Shaping a minibinder to fit PyrR

A protein surface made of loops and short helical stretches poses an awkward chemical problem. Greasy side chains lie among charged ones and exposed backbone, so a binder has to cover the former while leaving the polar groups with water or a hydrogen-bond partner. Here that surface belongs to the bifunctional protein PyrR from Corynebacterium, and the binder is a helical miniprotein of 85 residues.

Target sequence: MSDNSGESVVLLSSDDVSRTVARIAHQIIEKTALDSKDAVPIILLGIPSGGVPLAEKLASKIAEFTGTTVPTGSIDITLYRDDLRGKPHRALQPTRIPQGGIDGVTVVLVDDVLYSGRTIRAALDALRDIGRPEQVQLAVLVDRGHRQLPIRADYVGKNIPTARNEDVTVLAKEIDGRDAVLLTKKGE

Starting binder: PSLSERIYRALARMLAEVTAEVRRMVRAGASADEVIAHRDRRFEEFNERVLGGGARLELLTERNLRRMRAVLRDHRRAVLRLLNQ

Co-folded model of the target and the binder:
């Protein structure tokens, strides 16, 4: 067993990510009926950082498949986290809500990895301060298990059970130069 | 005042300033992209100068976290109203 601090295993290649995003987009189209005349409007809100490019990829695929433009935005959760004391956190970012707001629409929250569920709880708290959507759904590229709250996603790219000493990293072309999902085993 | 209180006051000032700046930009016909870029720059500046890139978030008291969430809520609602005119 060599040094594991810099080693990663590719769980999803760029092509795997692309196919997975396309499948999630199809599922959103089907479940929300967003291309029907009577559909409740939908928006996608990415949770920074990795959820934002994922939301944009999903909207692009929905437009490709249906001709329907779905607005995207982002929702910063930094001050709503319950773990601010005791570990480093990313900086505060502005929330970006599409024109028209969130009242009466279906909000699909988008994140790259679902783990404990605490990130999603914080996002729900942040949404409460912005408006009253018709409903809130959740899309994630990876569900790695180890939930600490009764939260599940409506759309899951891949279920990848992990050990607690394993870490899942989602790379996005827009941020990291390539799309991939990596597994890294932490040292003991 | 404590560091937590100074951080809260700095955020409240920054958000009030940015709300007013966005209002002026919208009245002058700024695009949504220009508003987004402006808010991004102001938040990045605050993060670097006041929050130490995020490191100082752990210093906030629960009272000041609640107050910071309240001013963020007011700012977000104000910006949303301005963009929906």
């Amino acid at each position: 067993m060599s040094d594991n601090s810099g080693e990663s295993v590719v769980l999803l290649s760029s092509d795997d990510v692309s196919r997975t995003v396309a499948r999630i987009a199809h599922q959103i189209i089907e479940k929300t009926a967003l291309d029907s005349k009577d559909a409740v409007p939908i928006i996608l809100l990415g949770i920074p950082s990795g959820g934002v490019p994922l939301a944009e990829k999903l909207a692009s695929k929905i437009a490709e498949f249906t001709g329907t433009t779905v607005p995207t935005g982002s929702i910063d959760i930094t001050l709503y986290r319950d773990d601010l004391r005791g570990k480093p956190h990313r900086a505060l970012q502005p929330t970006r809500i599409p024109q028209g707001g969130i009242d009466g629409v279906t909000v699909v929250l988008v994140d790259d990895v679902l783990y404990s569920g605490r990130t999603i709880r914080a996002a729900l708290d942040a949404l409460r301060d912005i408006g009253r959507p018709e409903q809130v759904q959740l899309a994630v590229l990876v569900d790695r298990g180890h939930r600490q709250l009764p939260i599940r996603a409506d759309y899951v790219g891949k279920n990848i059970p992990t050990a607690r000493n394993e870490d899942v990293t989602v790379l996005a072309k827009e941020i990291d130069g390539r799309d991939a999902v990596l597994l890294t085993k932490k040292g003991e | 005042p404590s560091l937590s209180e100074r951080i809260y006051r700095a955020l409240a000032r920054m958000l009030a300033e940015v709300t007013a700046e966005v209002r002026r930009m919208v009245r002058a016909g700024a695009s949504a992209d220009e508003v987004i870029a402006h808010r991004d720059r102001r938040f990045e500046e605050f993060n670097e100068r006041v929050l130490g890139g995020g490191a100082r978030l752990e210093l906030l008291t629960e009272r000041n976290l609640r107050r910071m969430r309240a001013v963020l809520r007011d700012h977000r609602r104000a910006v949303l109203r301005l963009l929906n005119q």

Every structure here is computed, and every verdict on binding is a prediction drawn from those models.

At the start, the binder's helix 2 follows the target loop from A91 to R96, while helix 3 lies by target T78 and L84. Helix 4 runs past target L79 and Y80 toward I97 and G100. Each mutant is made from, and compared with, the working design, meaning the best one so far. Residues belong to the binder unless marked as the target's.

Problem: If the binder carried L65Q, would its predicted binding get stronger?

Solution: No, it would stay about the same. L65 on helix 4 rests against target L84, and glutamine keeps that contact despite its polar tip, although L72 loses touch with target L79. Glutamine's methylene groups may supply enough nonpolar surface here. The working design keeps leucine.

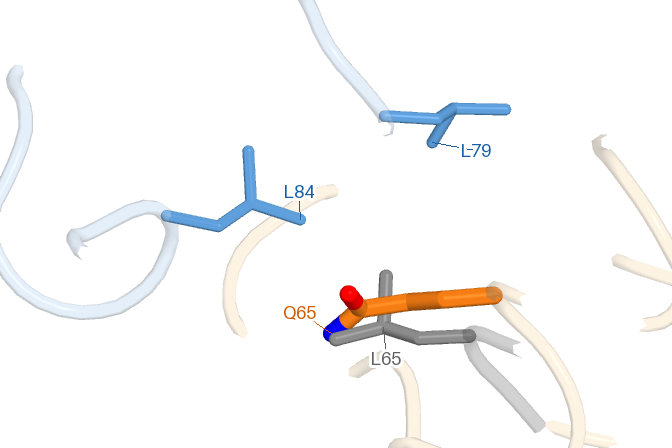
L65Q beside target L79 and L84, with the old side chain in gray, the new one in orange and target residues in blue. Throughout, dashed lines are the polar contacts of just the one model drawn; only those that persist from model to model count as bonds in the text.

Problem: True or false: R69W would outperform the working design.

Solution: False, it is predicted to underperform. R69 on helix 4 lies against target L79 and Y80 and hydrogen-bonds to that leucine's backbone. Tryptophan, which also has an NH to donate, reproduces these interactions, so the contacts do not explain the decline. Arginine stays.

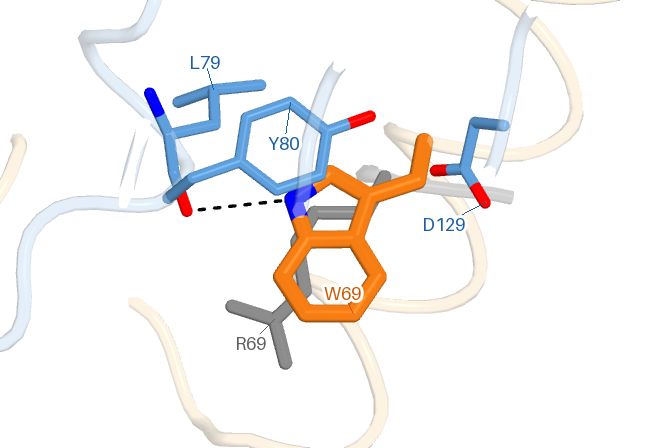
R69W with target L79, Y80 and D129.

Problem: How does binding shift, if at all, with L60V?

Solution: In the model, it doesn't shift appreciably. L60 sits in a loop and hydrogen-bonds to target R85 through its own backbone. Valine preserves that bond, which probably explains why a smaller hydrophobic side chain is tolerated. The mutation is not carried forward.

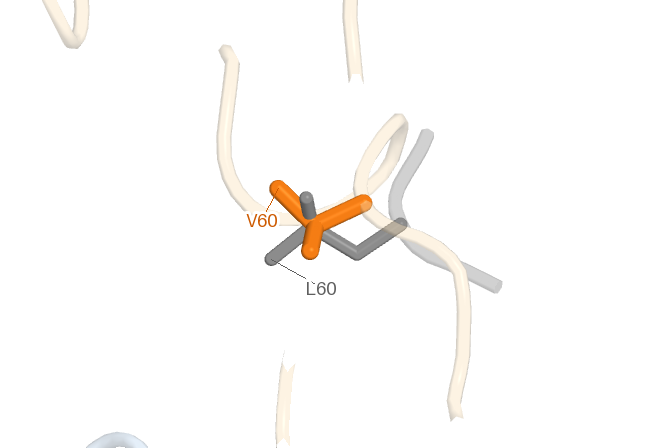
L60V, with no target residue near enough to be drawn.

Problem: What is the net effect on binding of D40M/F43I/L57E?

Solution: A large predicted loss. On helix 2, D40 only grazes target P94, while F43 covers target L92, Q93 and P94. L57 on helix 3 meets target T78 and L84. The mutant cannot be placed reliably on PyrR, so its contacts are unknown. Removing a ring or putting a charge beside a target leucine could each be costly, but no single mutation can be blamed. All three are dropped.

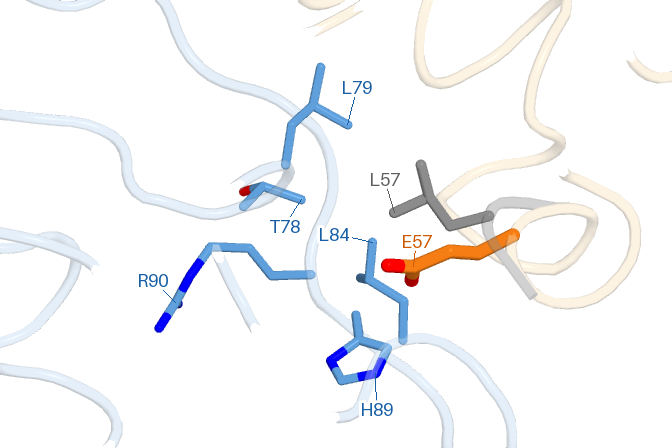
L57E, overlaid on the earlier design's pose, with target T78, L79, L84, H89 and R90.

Problem: Would R39T/R76V/N84L bind better or worse than the working design?

Solution: Far worse, by prediction. All three original residues make hydrogen bonds: R39 on helix 2 to the backbone of target T95, R76 on helix 4 to target Y80 and T95, and N84 farther along to the backbone of target G100. The mutant has no dependable binding arrangement. Threonine is short, and valine and leucine have no polar side-chain groups, so lost hydrogen bonds are a plausible shared cause. The working design stands.

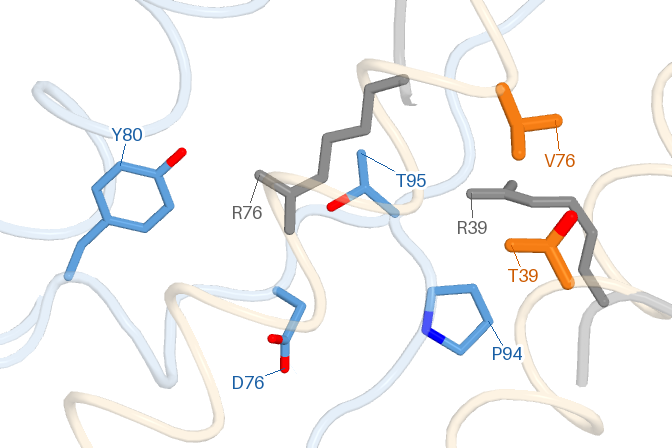
R76V and R39T, overlaid on the earlier design's pose, with target D76, Y80, P94 and T95.

Problem: Does the binder bind better with L60D?

Solution: No, it is expected to bind far worse. L60's backbone bonds to target R85, but with aspartate the model finds no convincing placement. Aspartate could offer the same backbone bond, so that contact cannot account for the result. Since valine is tolerated, the loop may need a nonpolar side chain to hold its shape. Leucine remains.

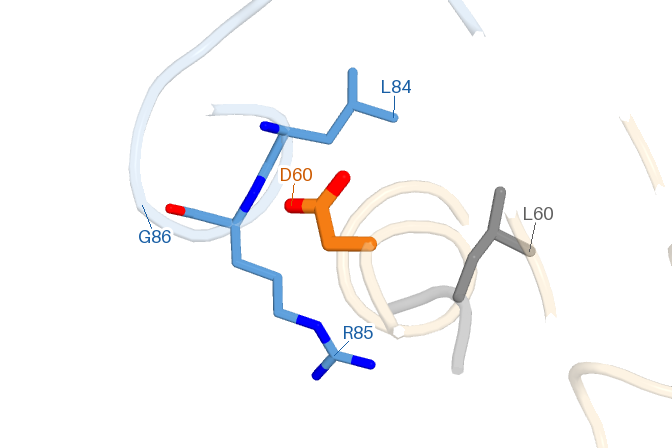
L60D, overlaid on the earlier design's pose, with target L84, R85 and G86.

Problem: If the binder carried I36H, would its binding get stronger?

Solution: Yes, it is predicted to get stronger. I36 on helix 2 leans against target R96, and so does histidine. The partner is unchanged, so any reason is an inference: a flat, polar ring may suit arginine's guanidinium group better than a branched hydrocarbon does. I36H joins the working design.

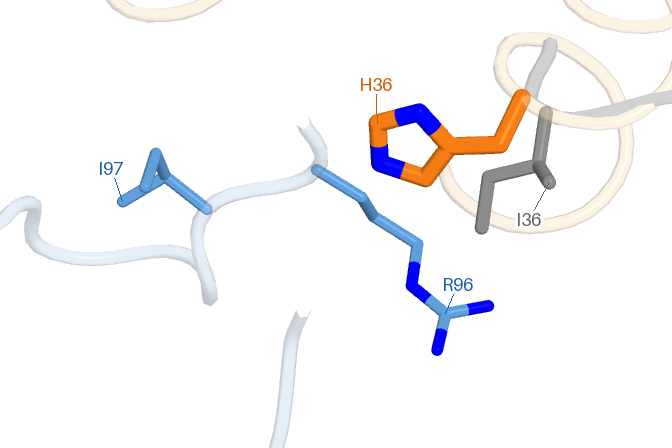
I36H with target R96 and I97.

Problem: True or false: R76V would outperform the working design.

Solution: False, its computed binding falls far short. In the working design, R76 hydrogen-bonds to target Y80, T95 and the backbone of target D76, and also lies along that threonine. With valine, no trustworthy complex emerges, probably because it has neither the reach nor the donors for this network. This mutation is very damaging alone, though that does not clear its two companions in the earlier triple mutant. R76 is retained.

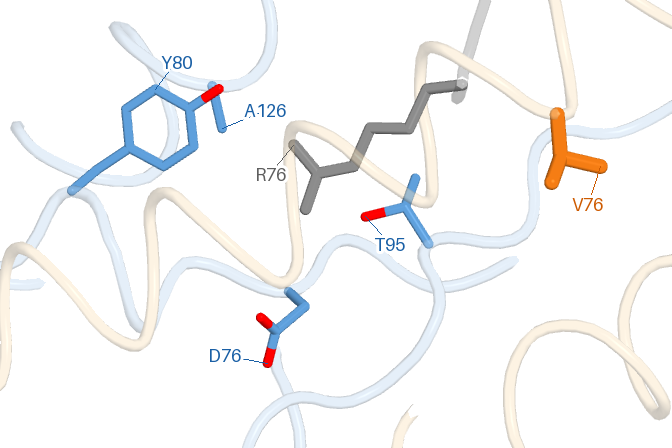
R76V, overlaid on the earlier design's pose, with target D76, Y80, T95 and A126.

Problem: Which way, if any, does binding shift with R69Y?

Solution: The prediction shifts sharply downward. Tyrosine still touches target Y80 but gives up arginine's packing and hydrogen bond with target L79. R76 also loses its bond to target T95. Both aromatic replacements fare worse than R69, suggesting that its flexibility or charge matters, and the one that lets go of target L79 suffers more. Arginine stays again.

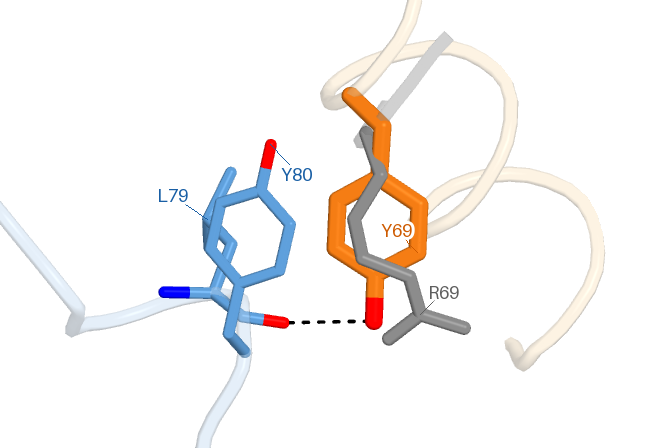
R69Y with target L79 and Y80.

Problem: What is the net effect of adding G54A to the working design?

Solution: Essentially none on modelled binding. This loop glycine skims target H89 and A91, and alanine skims only the histidine. Elsewhere, L11 gains contact with target L92 as N47 stops packing there, and the hydrogen bonds from R76 to target T95 and R77 to target D129 disappear. These changes may offset one another or simply matter little. Glycine is kept.

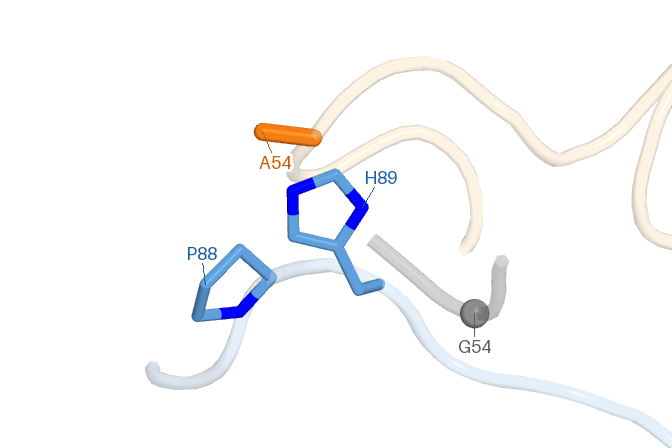
G54A with target P88 and H89, the old binder overlaid on the new pose.

Problem: Would N47E bind better or worse than the working design?

Solution: Worse, according to the model. N47 on helix 2 fits against target A91 and L92 and hydrogen-bonds to the latter's backbone. Glutamate keeps the bond and the alanine contact but no longer nestles against the leucine. R77 also loses its bond to target D129, and L80 parts from target I97. A longer, charged side chain may seat the binder less well, so N47 stays.

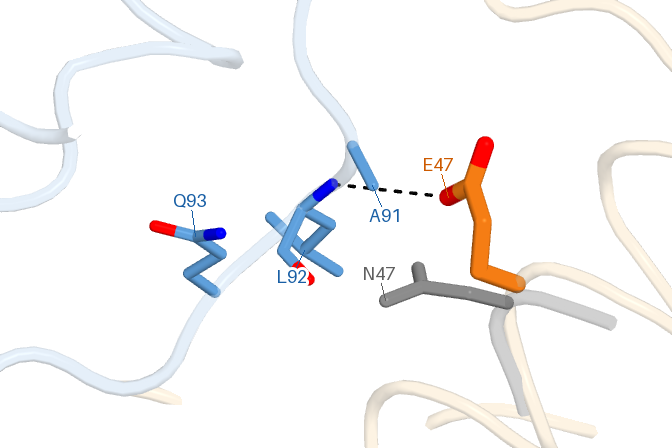
N47E with target A91, L92 and Q93.

Problem: Does the binder bind better with R77K?

Solution: No, predicted binding is about the same. R77 on helix 4 donates a hydrogen bond to the backbone of target D129, whereas lysine makes no lasting contact. The bond from R76 to target T95 goes too. Neither bond appears essential, at least while the positive charge is preserved. The working design is unchanged.

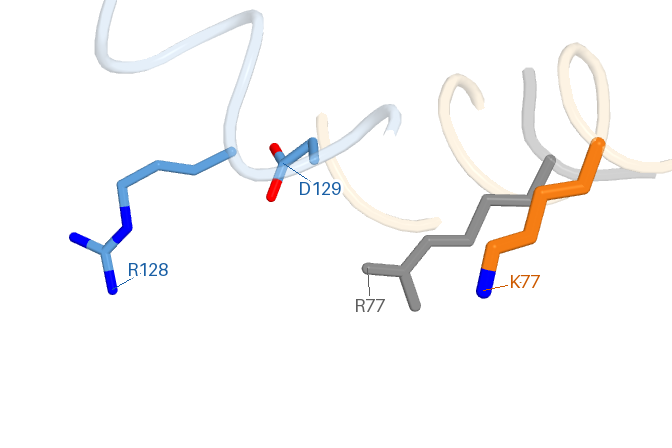
R77K with target R128 and D129.

Problem: If the binder carried E58D, would its binding get stronger?

Solution: No, it is expected to stay about level. E58 on helix 3 bonds to target R85 through its own backbone. The shorter aspartate keeps both the charge and the bond, and also settles against that arginine, apparently to little benefit. Glutamate remains.

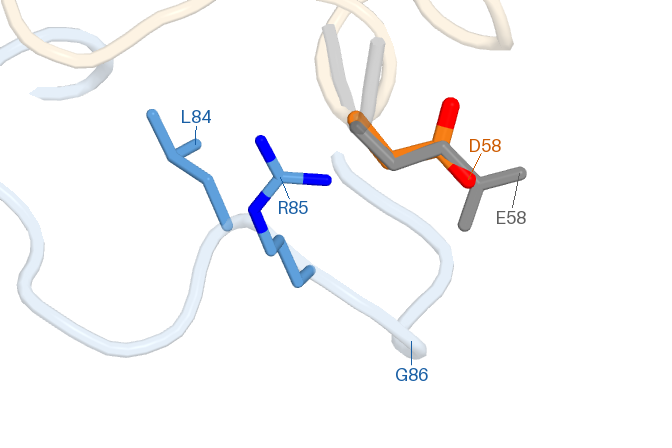
E58D with target L84, R85 and G86.

Problem: True or false: F43M/F46A/L83Q would outperform the working design.

Solution: True, it is predicted to outperform it. On helix 2, F43 spans target L92, Q93 and P94, while methionine touches only the leucine. F46 also meets target L92, a contact alanine gives up. On helix 4, Q83 keeps the bond that L83's backbone makes to target Q99.

Elsewhere, D40 takes over from R39 against target P94, R76 gains contact with target I130, and L80 leaves target G101. Removing two bulky rings may let the helices settle more comfortably, but the credit belongs to the set. All three mutations enter the working design.

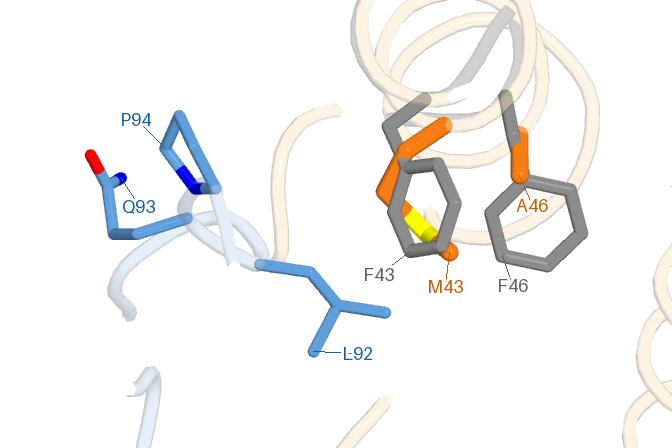
F43M and F46A with target L92, Q93 and P94.

Problem: How does binding shift, if at all, with E58A?

Solution: The prediction hardly moves. In the current working design, E58 only brushes target L84, R85, G86 and H89, and alanine rests against target R85. With both aspartate and alanine tolerated, neither length nor negative charge seems important here. E58 is left in place.

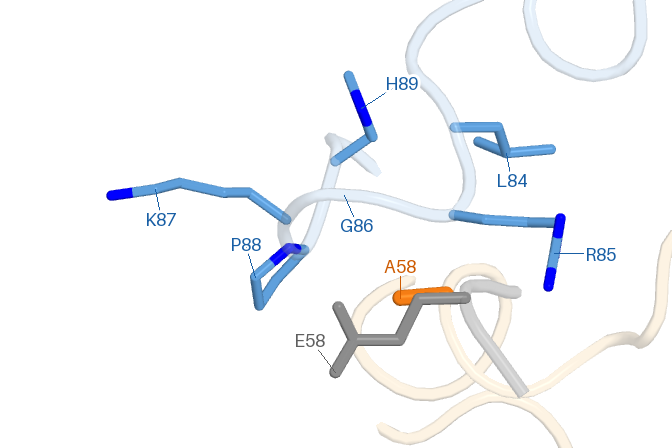
E58A with target L84, R85, G86, K87, P88 and H89.

Problem: What is the net effect on binding of L11F?

Solution: A predicted net gain. L11 on helix 1 has no consistent contact with PyrR, but phenylalanine reaches target L79 and L92. Its larger ring probably fills a space between these leucines, linking the hydrophobic patches covered by helices 4 and 2. L11F is carried forward.

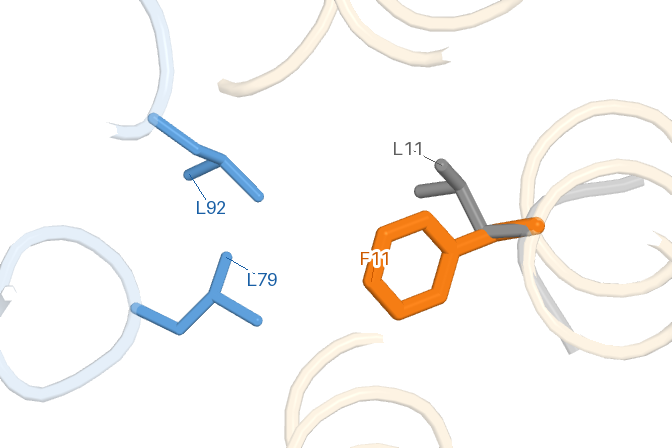
L11F with target L79 and L92.

Problem: Would M68E bind better or worse than the working design?

Solution: Far worse, the model predicts. M68 on helix 4 presses against target L79, and with glutamate the binder's position becomes uncertain. The likely difficulty is burying a carboxylate against a hydrocarbon side chain, which offers nothing to replace the water it sheds. Methionine stays.

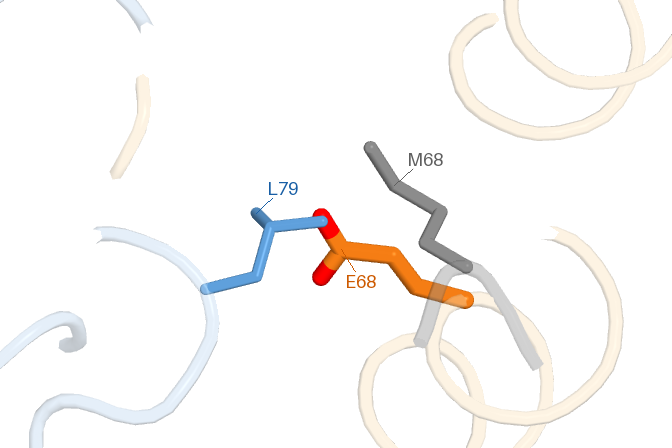
M68E, overlaid on the earlier design's pose, with target L79.

The best design overall carries L11F/I36H/F43M/F46A/L83Q. It is predicted to bind far better than the starting binder, and its interface is modelled with confidence.

Final binder: PSLSERIYRAFARMLAEVTAEVRRMVRAGASADEVHAHRDRRMEEANERVLGGGARLELLTERNLRRMRAVLRDHRRAVLRLQNQ

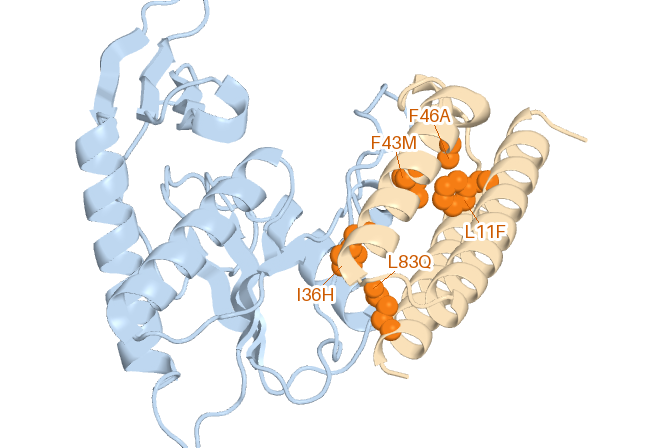
The whole final complex, with the target in pale blue, the binder in pale orange and side chains that differ from the start as orange spheres.

For this site, the predictions favor nonpolar cover over target L79 and L92. M68 and L72 meet the first, M43 and L51 meet the second, and an aromatic ring at position 11 reaches both. M43, A46 and Q83 are supported only as a group. Around that center, the models prefer arginine at 69 and 76 for hydrogen bonds and packing, asparagine at 47 against the target loop, and histidine over isoleucine at 36 beside target R96.

Positions 54, 58, 65 and 77 tolerate the replacements tried, and position 60 accepts either leucine or valine. The predictions argue against acidic side chains at 47, 60 and 68, tryptophan or tyrosine at 69, and a short nonpolar side chain in place of R76.